# A minibinder on the loops and strands of maltodextrin glucosidase

The surface this binder covers on maltodextrin glucosidase is largely nonpolar, with proline-rich loops beside tryptophan-bearing strands. The binder has 66 residues and meets it with four strands.

Target sequence: MLNAWHLPVAPFVKQHNDKLTITLWLSGENPPSRVTLRSEFDNEEISLAMRKQRRQPQPGVTAWRATLNIALGQPRRRYSFKLLWHDRQLWFTPQGFSRFPPARLEQFAVDAPDSGPQWVADQIFYQIFPDRFARSATREADQDRVYYHHAAGQEIVLRDWDDPLTPQAGGSTFYGGCLNGICEKLPYLKKLGVTALYLNPVFTAPSVHKYDTEDYRHVDPQFGGDRALLRLRRETQAQGMRTGAGWRV

Starting binder: MRRLYFYFVFEFEISKKLKLSIAITINISPSKDGKSLLIKVKILILLEDKDGDYNFKSYEFSFKIS

All structures and binding differences here are computed, not measured. Each candidate alters the incumbent, the best binder so far, and is compared with it.

## The Arg55 loop and the Leu7 ridge of the target

D51W with Y54W likely disfavors complex formation strongly. In the incumbent, binder Tyr54 lies against target Pro11, Trp25 and Pro57, while the backbone of binder Asp51 hydrogen-bonds to target Arg55. The indoles may be too bulky here, but the candidate has no reliable pose to inspect.

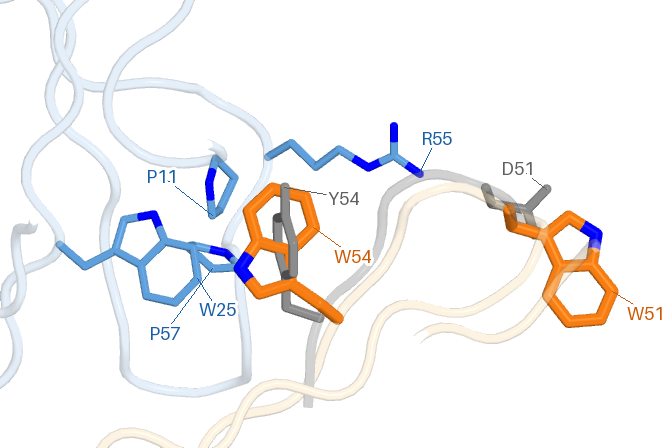
Y54W and D51W overlaid on the earlier pose, with old side chains gray, new ones orange and target Pro11, Trp25, Arg55 and Pro57 blue. In every panel, a dashed line is a polar contact in that particular model; the text goes by what most predictions agree on, which may be fewer bonds.

Computationally, the binder carrying Y7E, S36H, K40N and D51G binds far less favorably than the incumbent. Binder Tyr7 covers the ridge of target Leu7, Pro8 and Val9, where burying a carboxylate should be costly. Binder Ser36 and Lys40 make little or no contact to begin with, and the new placement is uncertain.

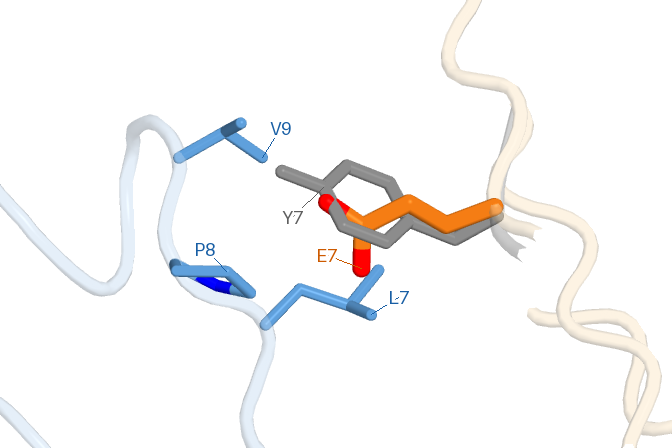
Y7E overlaid on the earlier pose beside target Leu7, Pro8 and Val9.

The R3N, Y5L, Y7V, D53E variant is predicted to bind much worse. It removes the binder rings resting on target Pro94 and the Leu7 ridge. Smaller aliphatic groups may cover these poorly, although no dependable pose confirms it.

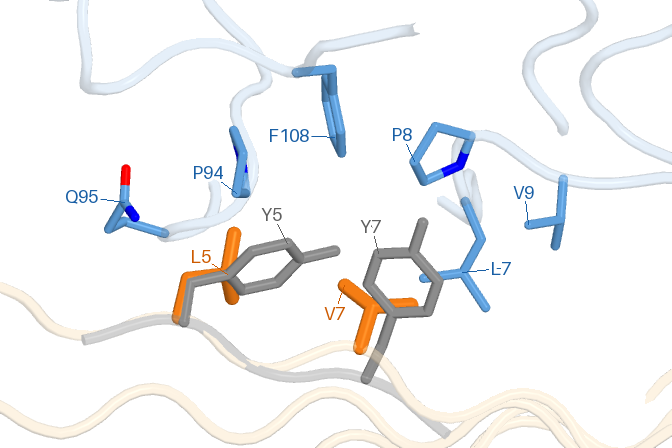
Y7V and Y5L overlaid on the earlier pose near target Leu7, Pro8, Val9 and Pro94.

As a variant of the incumbent, R3N with D53Y is a weaker predicted binder. The pose shifts, with binder Asn3 still against target Gln95. Binder Tyr53 leans on target Arg55 where aspartate formed a salt bridge, so the lost charge pair is a plausible cost.

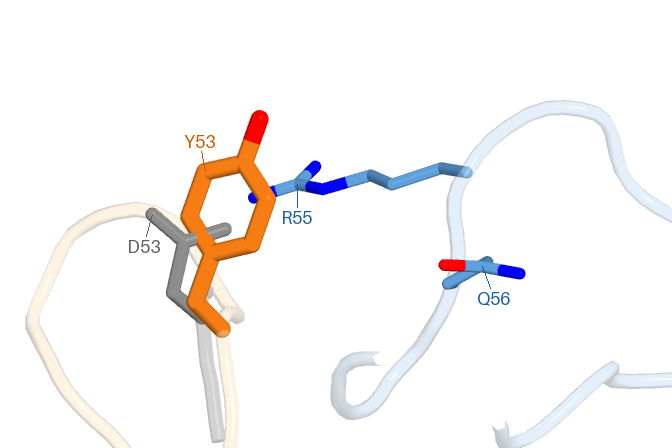
D53Y beside target Arg55 and Gln56, with the old binder overlaid on the new pose.

## The target's tryptophans and the surrounding loops

The pair Y5L and S58F is classed as sharply reducing predicted affinity. Binder Tyr5 again gives up its ring beside target Pro94, and phenylalanine cannot replace the hydroxyl of binder Ser58, which hydrogen-bonds to target Trp5. Either could matter, as the candidate cannot be placed reliably.

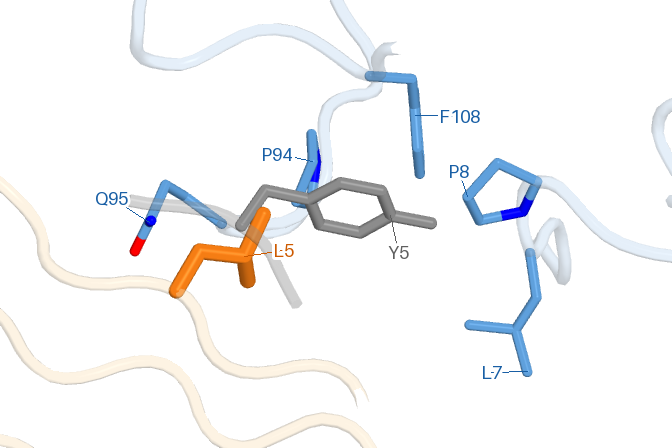
Y5L among target Leu7, Pro8, Pro94, Gln95 and Phe108.

Next to the incumbent, the F10Y, L46D, D53W, F56I variant is expected to bind far worse. Its pose is unresolved, but binder Leu46 normally meets target Pro11 and Trp25, an unwelcoming place for a charge. The candidate also removes the charge partner of target Arg55 and the binder Phe56 ring that spans target Trp5, Trp25, Gln58 and Val61.

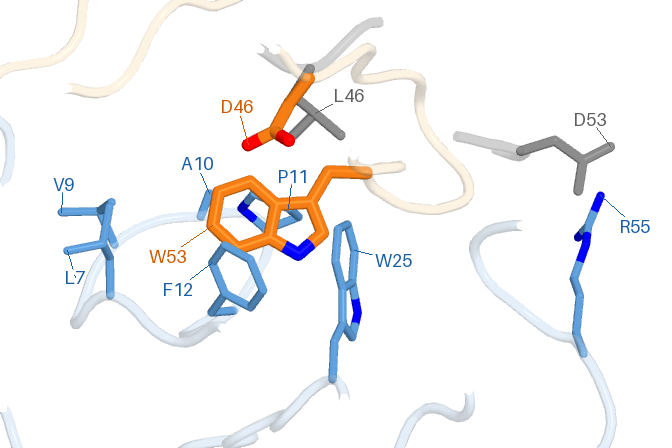
D53W and L46D overlaid on the earlier pose near target Pro11, Trp25 and Arg55.

Together, R3K, F8Q, A23F and D51N likely favor complex formation strongly, and all four are carried forward. Binder Ala23 only grazed target Leu7, whereas Phe23 covers both Leu7 and Val9, plausibly filling spare room. Binder Lys3 adds a salt bridge to target Glu106, and binder Asn51 keeps the backbone bond to target Arg55.

The pose also shifts toward the target's C-terminal loop. Binder Phe8 only brushed target Ile124, but Gln8 lies against target Tyr198 and Trp247. Binder Ile26 reaches that tryptophan too, and binder Tyr7 gains packing and a backbone hydrogen bond with target Arg248. No single change can be given the credit.

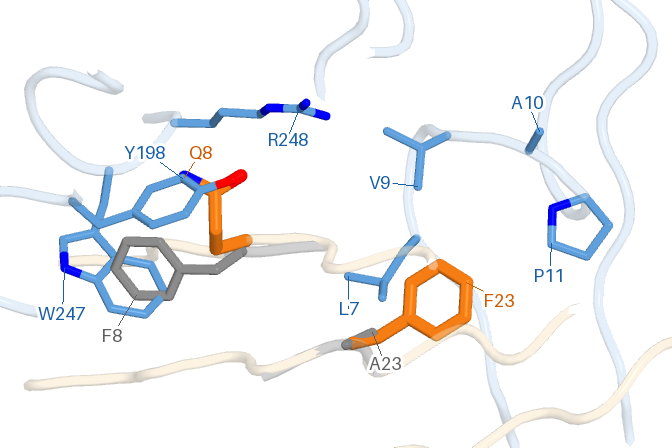
F8Q and A23F near target Leu7, Val9, Tyr198 and Trp247, with the old binder overlaid on the new pose.

Computationally, the binder carrying E13K and L44M binds more favorably than the incumbent and replaces it. Binder Leu44 touched target Phe12 alone, while the longer, flexible methionine also reaches target Trp5 and Trp25. That seems the likelier source of the gain, since binder Lys13 has no lasting contact, but the two are not tested apart. Binder Gln8 meanwhile loses target Tyr198.

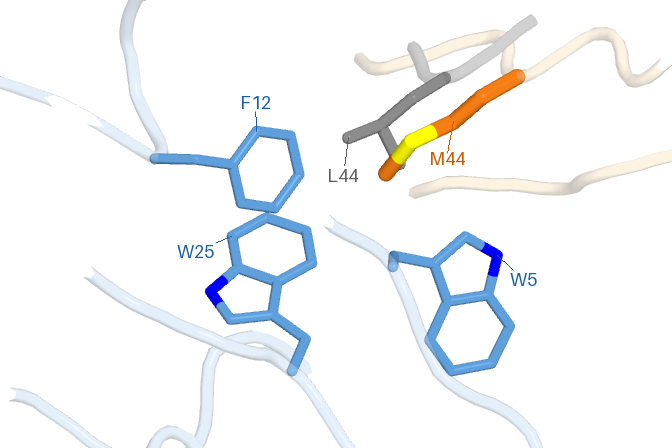
L44M among target Trp5, Phe12 and Trp25.

## The binder's first two strands and their neighbors

The Q8F, K13E, F23Y, K42D variant is predicted to bind worse. In a shifted pose, binder Tyr23 keeps its packing and adds a hydrogen bond to the backbone of target Ala10. Losses apparently outweigh this: binder position 8 leaves target Trp247, binder Phe6 leaves target Val249, and Asp42 lacks the bond that binder Lys42 made to the backbone of target Ala4.

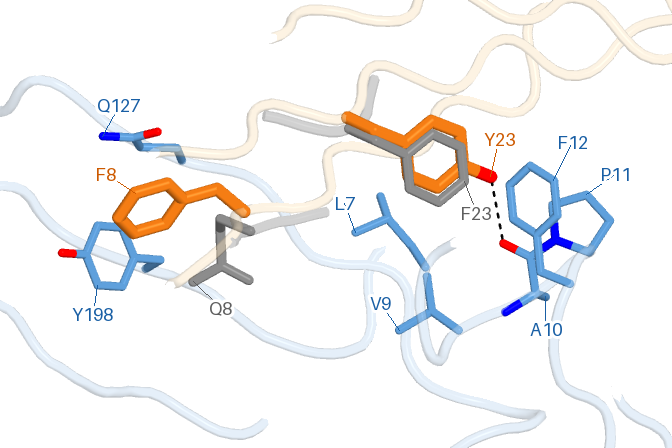
F23Y and Q8F near target Leu7, Val9, Ala10 and Tyr198.

As a variant of the incumbent, the combination of Y5F, Q8N, K42L and S58I is a far weaker predicted binder. It strips the polar groups from binder Lys42 and Ser58, which hydrogen-bond to target Ala4 and Trp5, and shortens the side chain on target Trp247. Without a trustworthy pose, these remain suspects only.

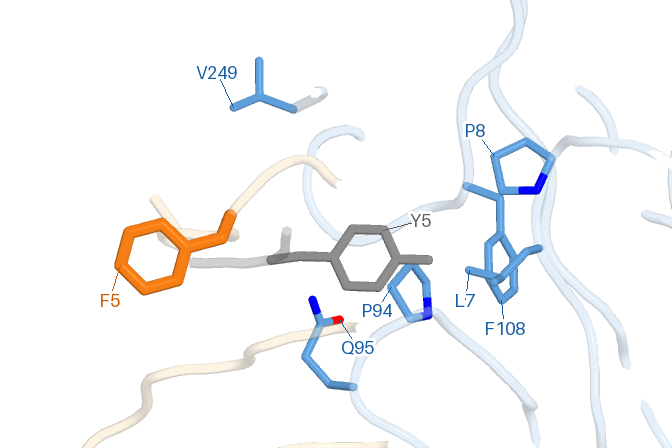
Y5F overlaid on the earlier pose near target Leu7, Pro94 and Phe108.

The pair E11D and F23W falls among those that greatly reduce predicted affinity. Binder Trp23 keeps target Leu7 but trades target Val9 for Pro11 and Phe12 as the pose moves. Binder position 11 goes from no stable contact to skimming target Phe125. The indole may be too large for the site phenylalanine occupies.

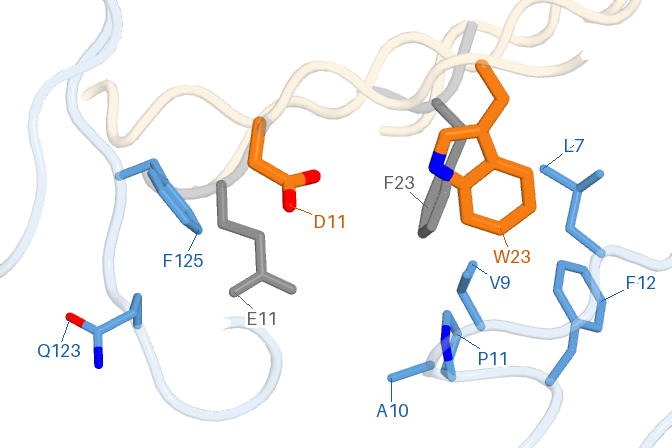
F23W and E11D near target Leu7, Val9, Pro11, Phe12 and Phe125.

Next to the incumbent, the Y5W, V9L, K13L, N51Y variant is modelled as binding far worse. It enlarges binder Tyr5, on target Pro94, and binder Val9, on the target's own Val9. Crowding is a reasonable guess, but no credible pose emerges.

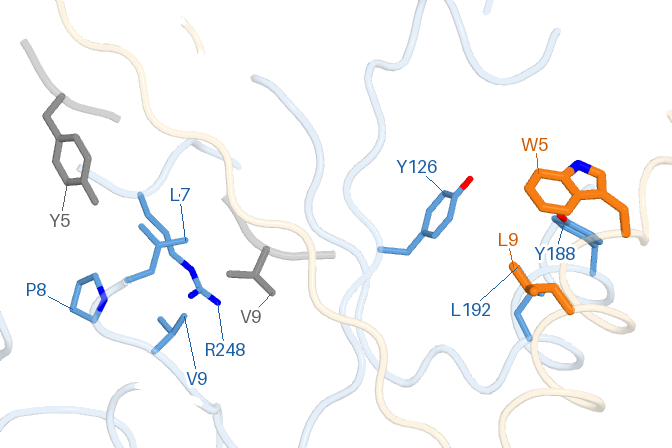
Y5W and V9L overlaid on the earlier pose near target Leu7, Pro8, Val9 and Arg248.

## The binder's fourth and first strands

K3Y, F10E, Y54Q and S58W together likely disfavor complex formation by a wide margin. They remove the charge paired with target Glu106 and the ring against target Pro11, Trp25 and Pro57, and put a bulky indole where serine meets target Trp5. The resulting geometry is too uncertain to apportion blame.

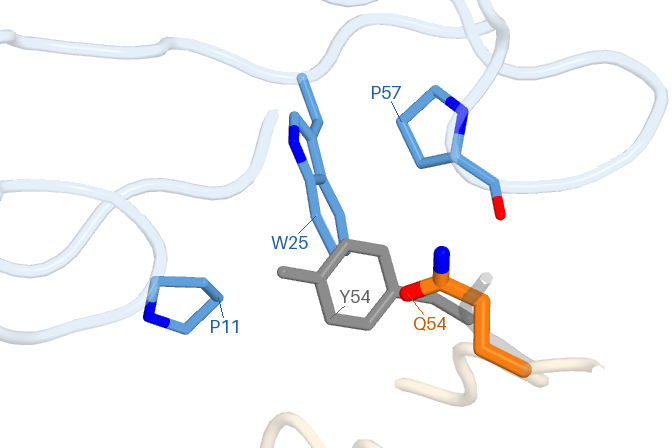
Y54Q overlaid on the earlier pose beside target Pro11, Trp25 and Pro57.

Computationally, the binder carrying Y5F, F6I, V9S and F56N binds much less favorably. Binder Phe5 and Ile6 add contacts with target Leu7 and Trp247, respectively, but binder Ser9 hardly reaches target Val9. Binder Asn56 hydrogen-bonds to target Gln58 while surrendering the phenylalanine's packing, and binder Ser58 loses target Trp5. New contacts elsewhere seem unable to repay the loss around the target's tryptophans.

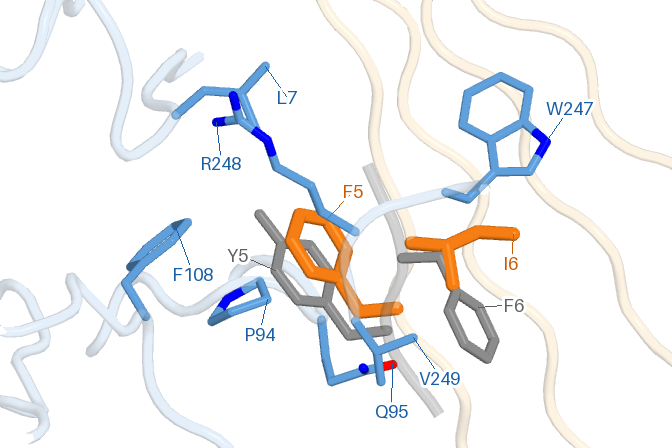
Y5F and F6I near target Leu7, Pro94, Trp247 and Val249.

The F6A, Q8W, F10N, K13D variant is predicted to bind much worse. The pose shifts, and binder positions 6 and 8 abandon target Val249 and Trp247. Binder Trp8 settles on target Ile124, while binder Ala6 only brushes target Phe125. Releasing the target's C-terminal loop probably contributes.

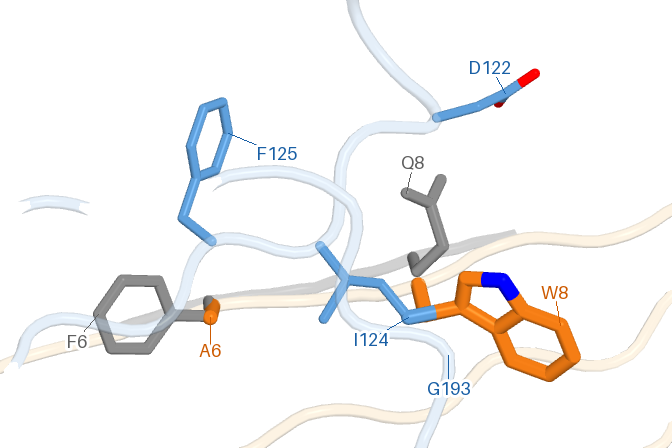
Q8W and F6A near target Ile124 and Phe125, with the old binder overlaid on the new pose.

As a variant of the incumbent, the set F6Y, Y7F, Y54F and N55H is a weaker predicted binder. Binder Phe54 preserves the tyrosine's contacts, and binder position 55 stays marginal. In the shifted pose, binder Tyr6 loses target Val249 and binder Phe7 loses target Arg248, again suggesting that this loop matters.

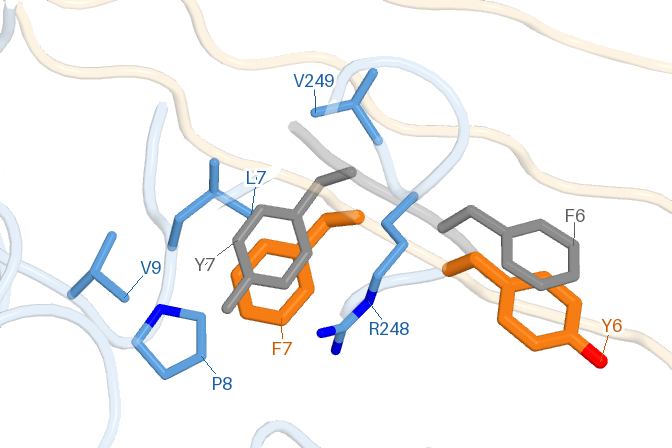
Y7F and F6Y near target Leu7, Pro8, Val9, Arg248 and Val249.

## The whole interface

The best design carries R3K, F8Q, E13K, A23F, L44M and D51N. It is predicted to bind far better than the start, through a confidently modelled interface.

Final binder: MRKLYFYQVFEFKISKKLKLSIFITINISPSKDGKSLLIKVKIMILLEDKNGDYNFKSYEFSFKIS

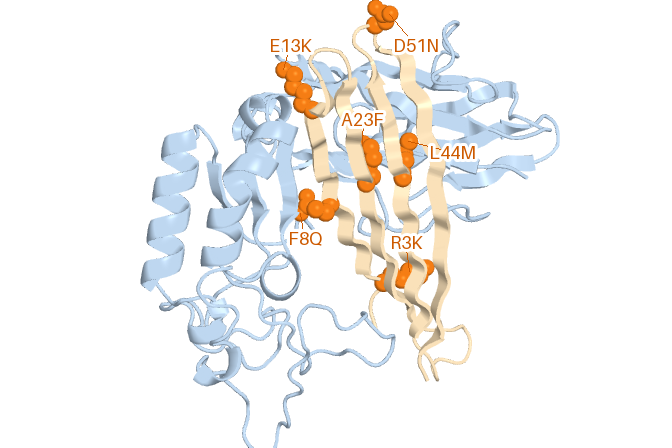
The final complex, with the target pale blue, the binder pale orange and side chains that differ from the start as orange spheres.

Because changes always come in groups, preferences at single positions are inferences. The predictions favor binder aromatics on the target's nonpolar loops: Tyr5 on target Pro94, and Tyr7 and Phe23 on the Leu7 ridge. Around target Trp5 and Trp25, they favor flexible or aliphatic side chains at binder Met44 and Leu46, rings at 54 and 56, and a small hydroxyl at 58. Binder Phe6, Tyr7 and Gln8 hold the target's C-terminal loop.

At the rim, the favored binder pairs Lys3 with target Glu106 and Asp53 with target Arg55, and keeps Lys42 bonded to the target backbone. The predictions disfavor charged or small polar groups in place of nonpolar contacts, tryptophan at sites already filled, and new contacts gained at the expense of the target's tryptophans or C-terminal loop.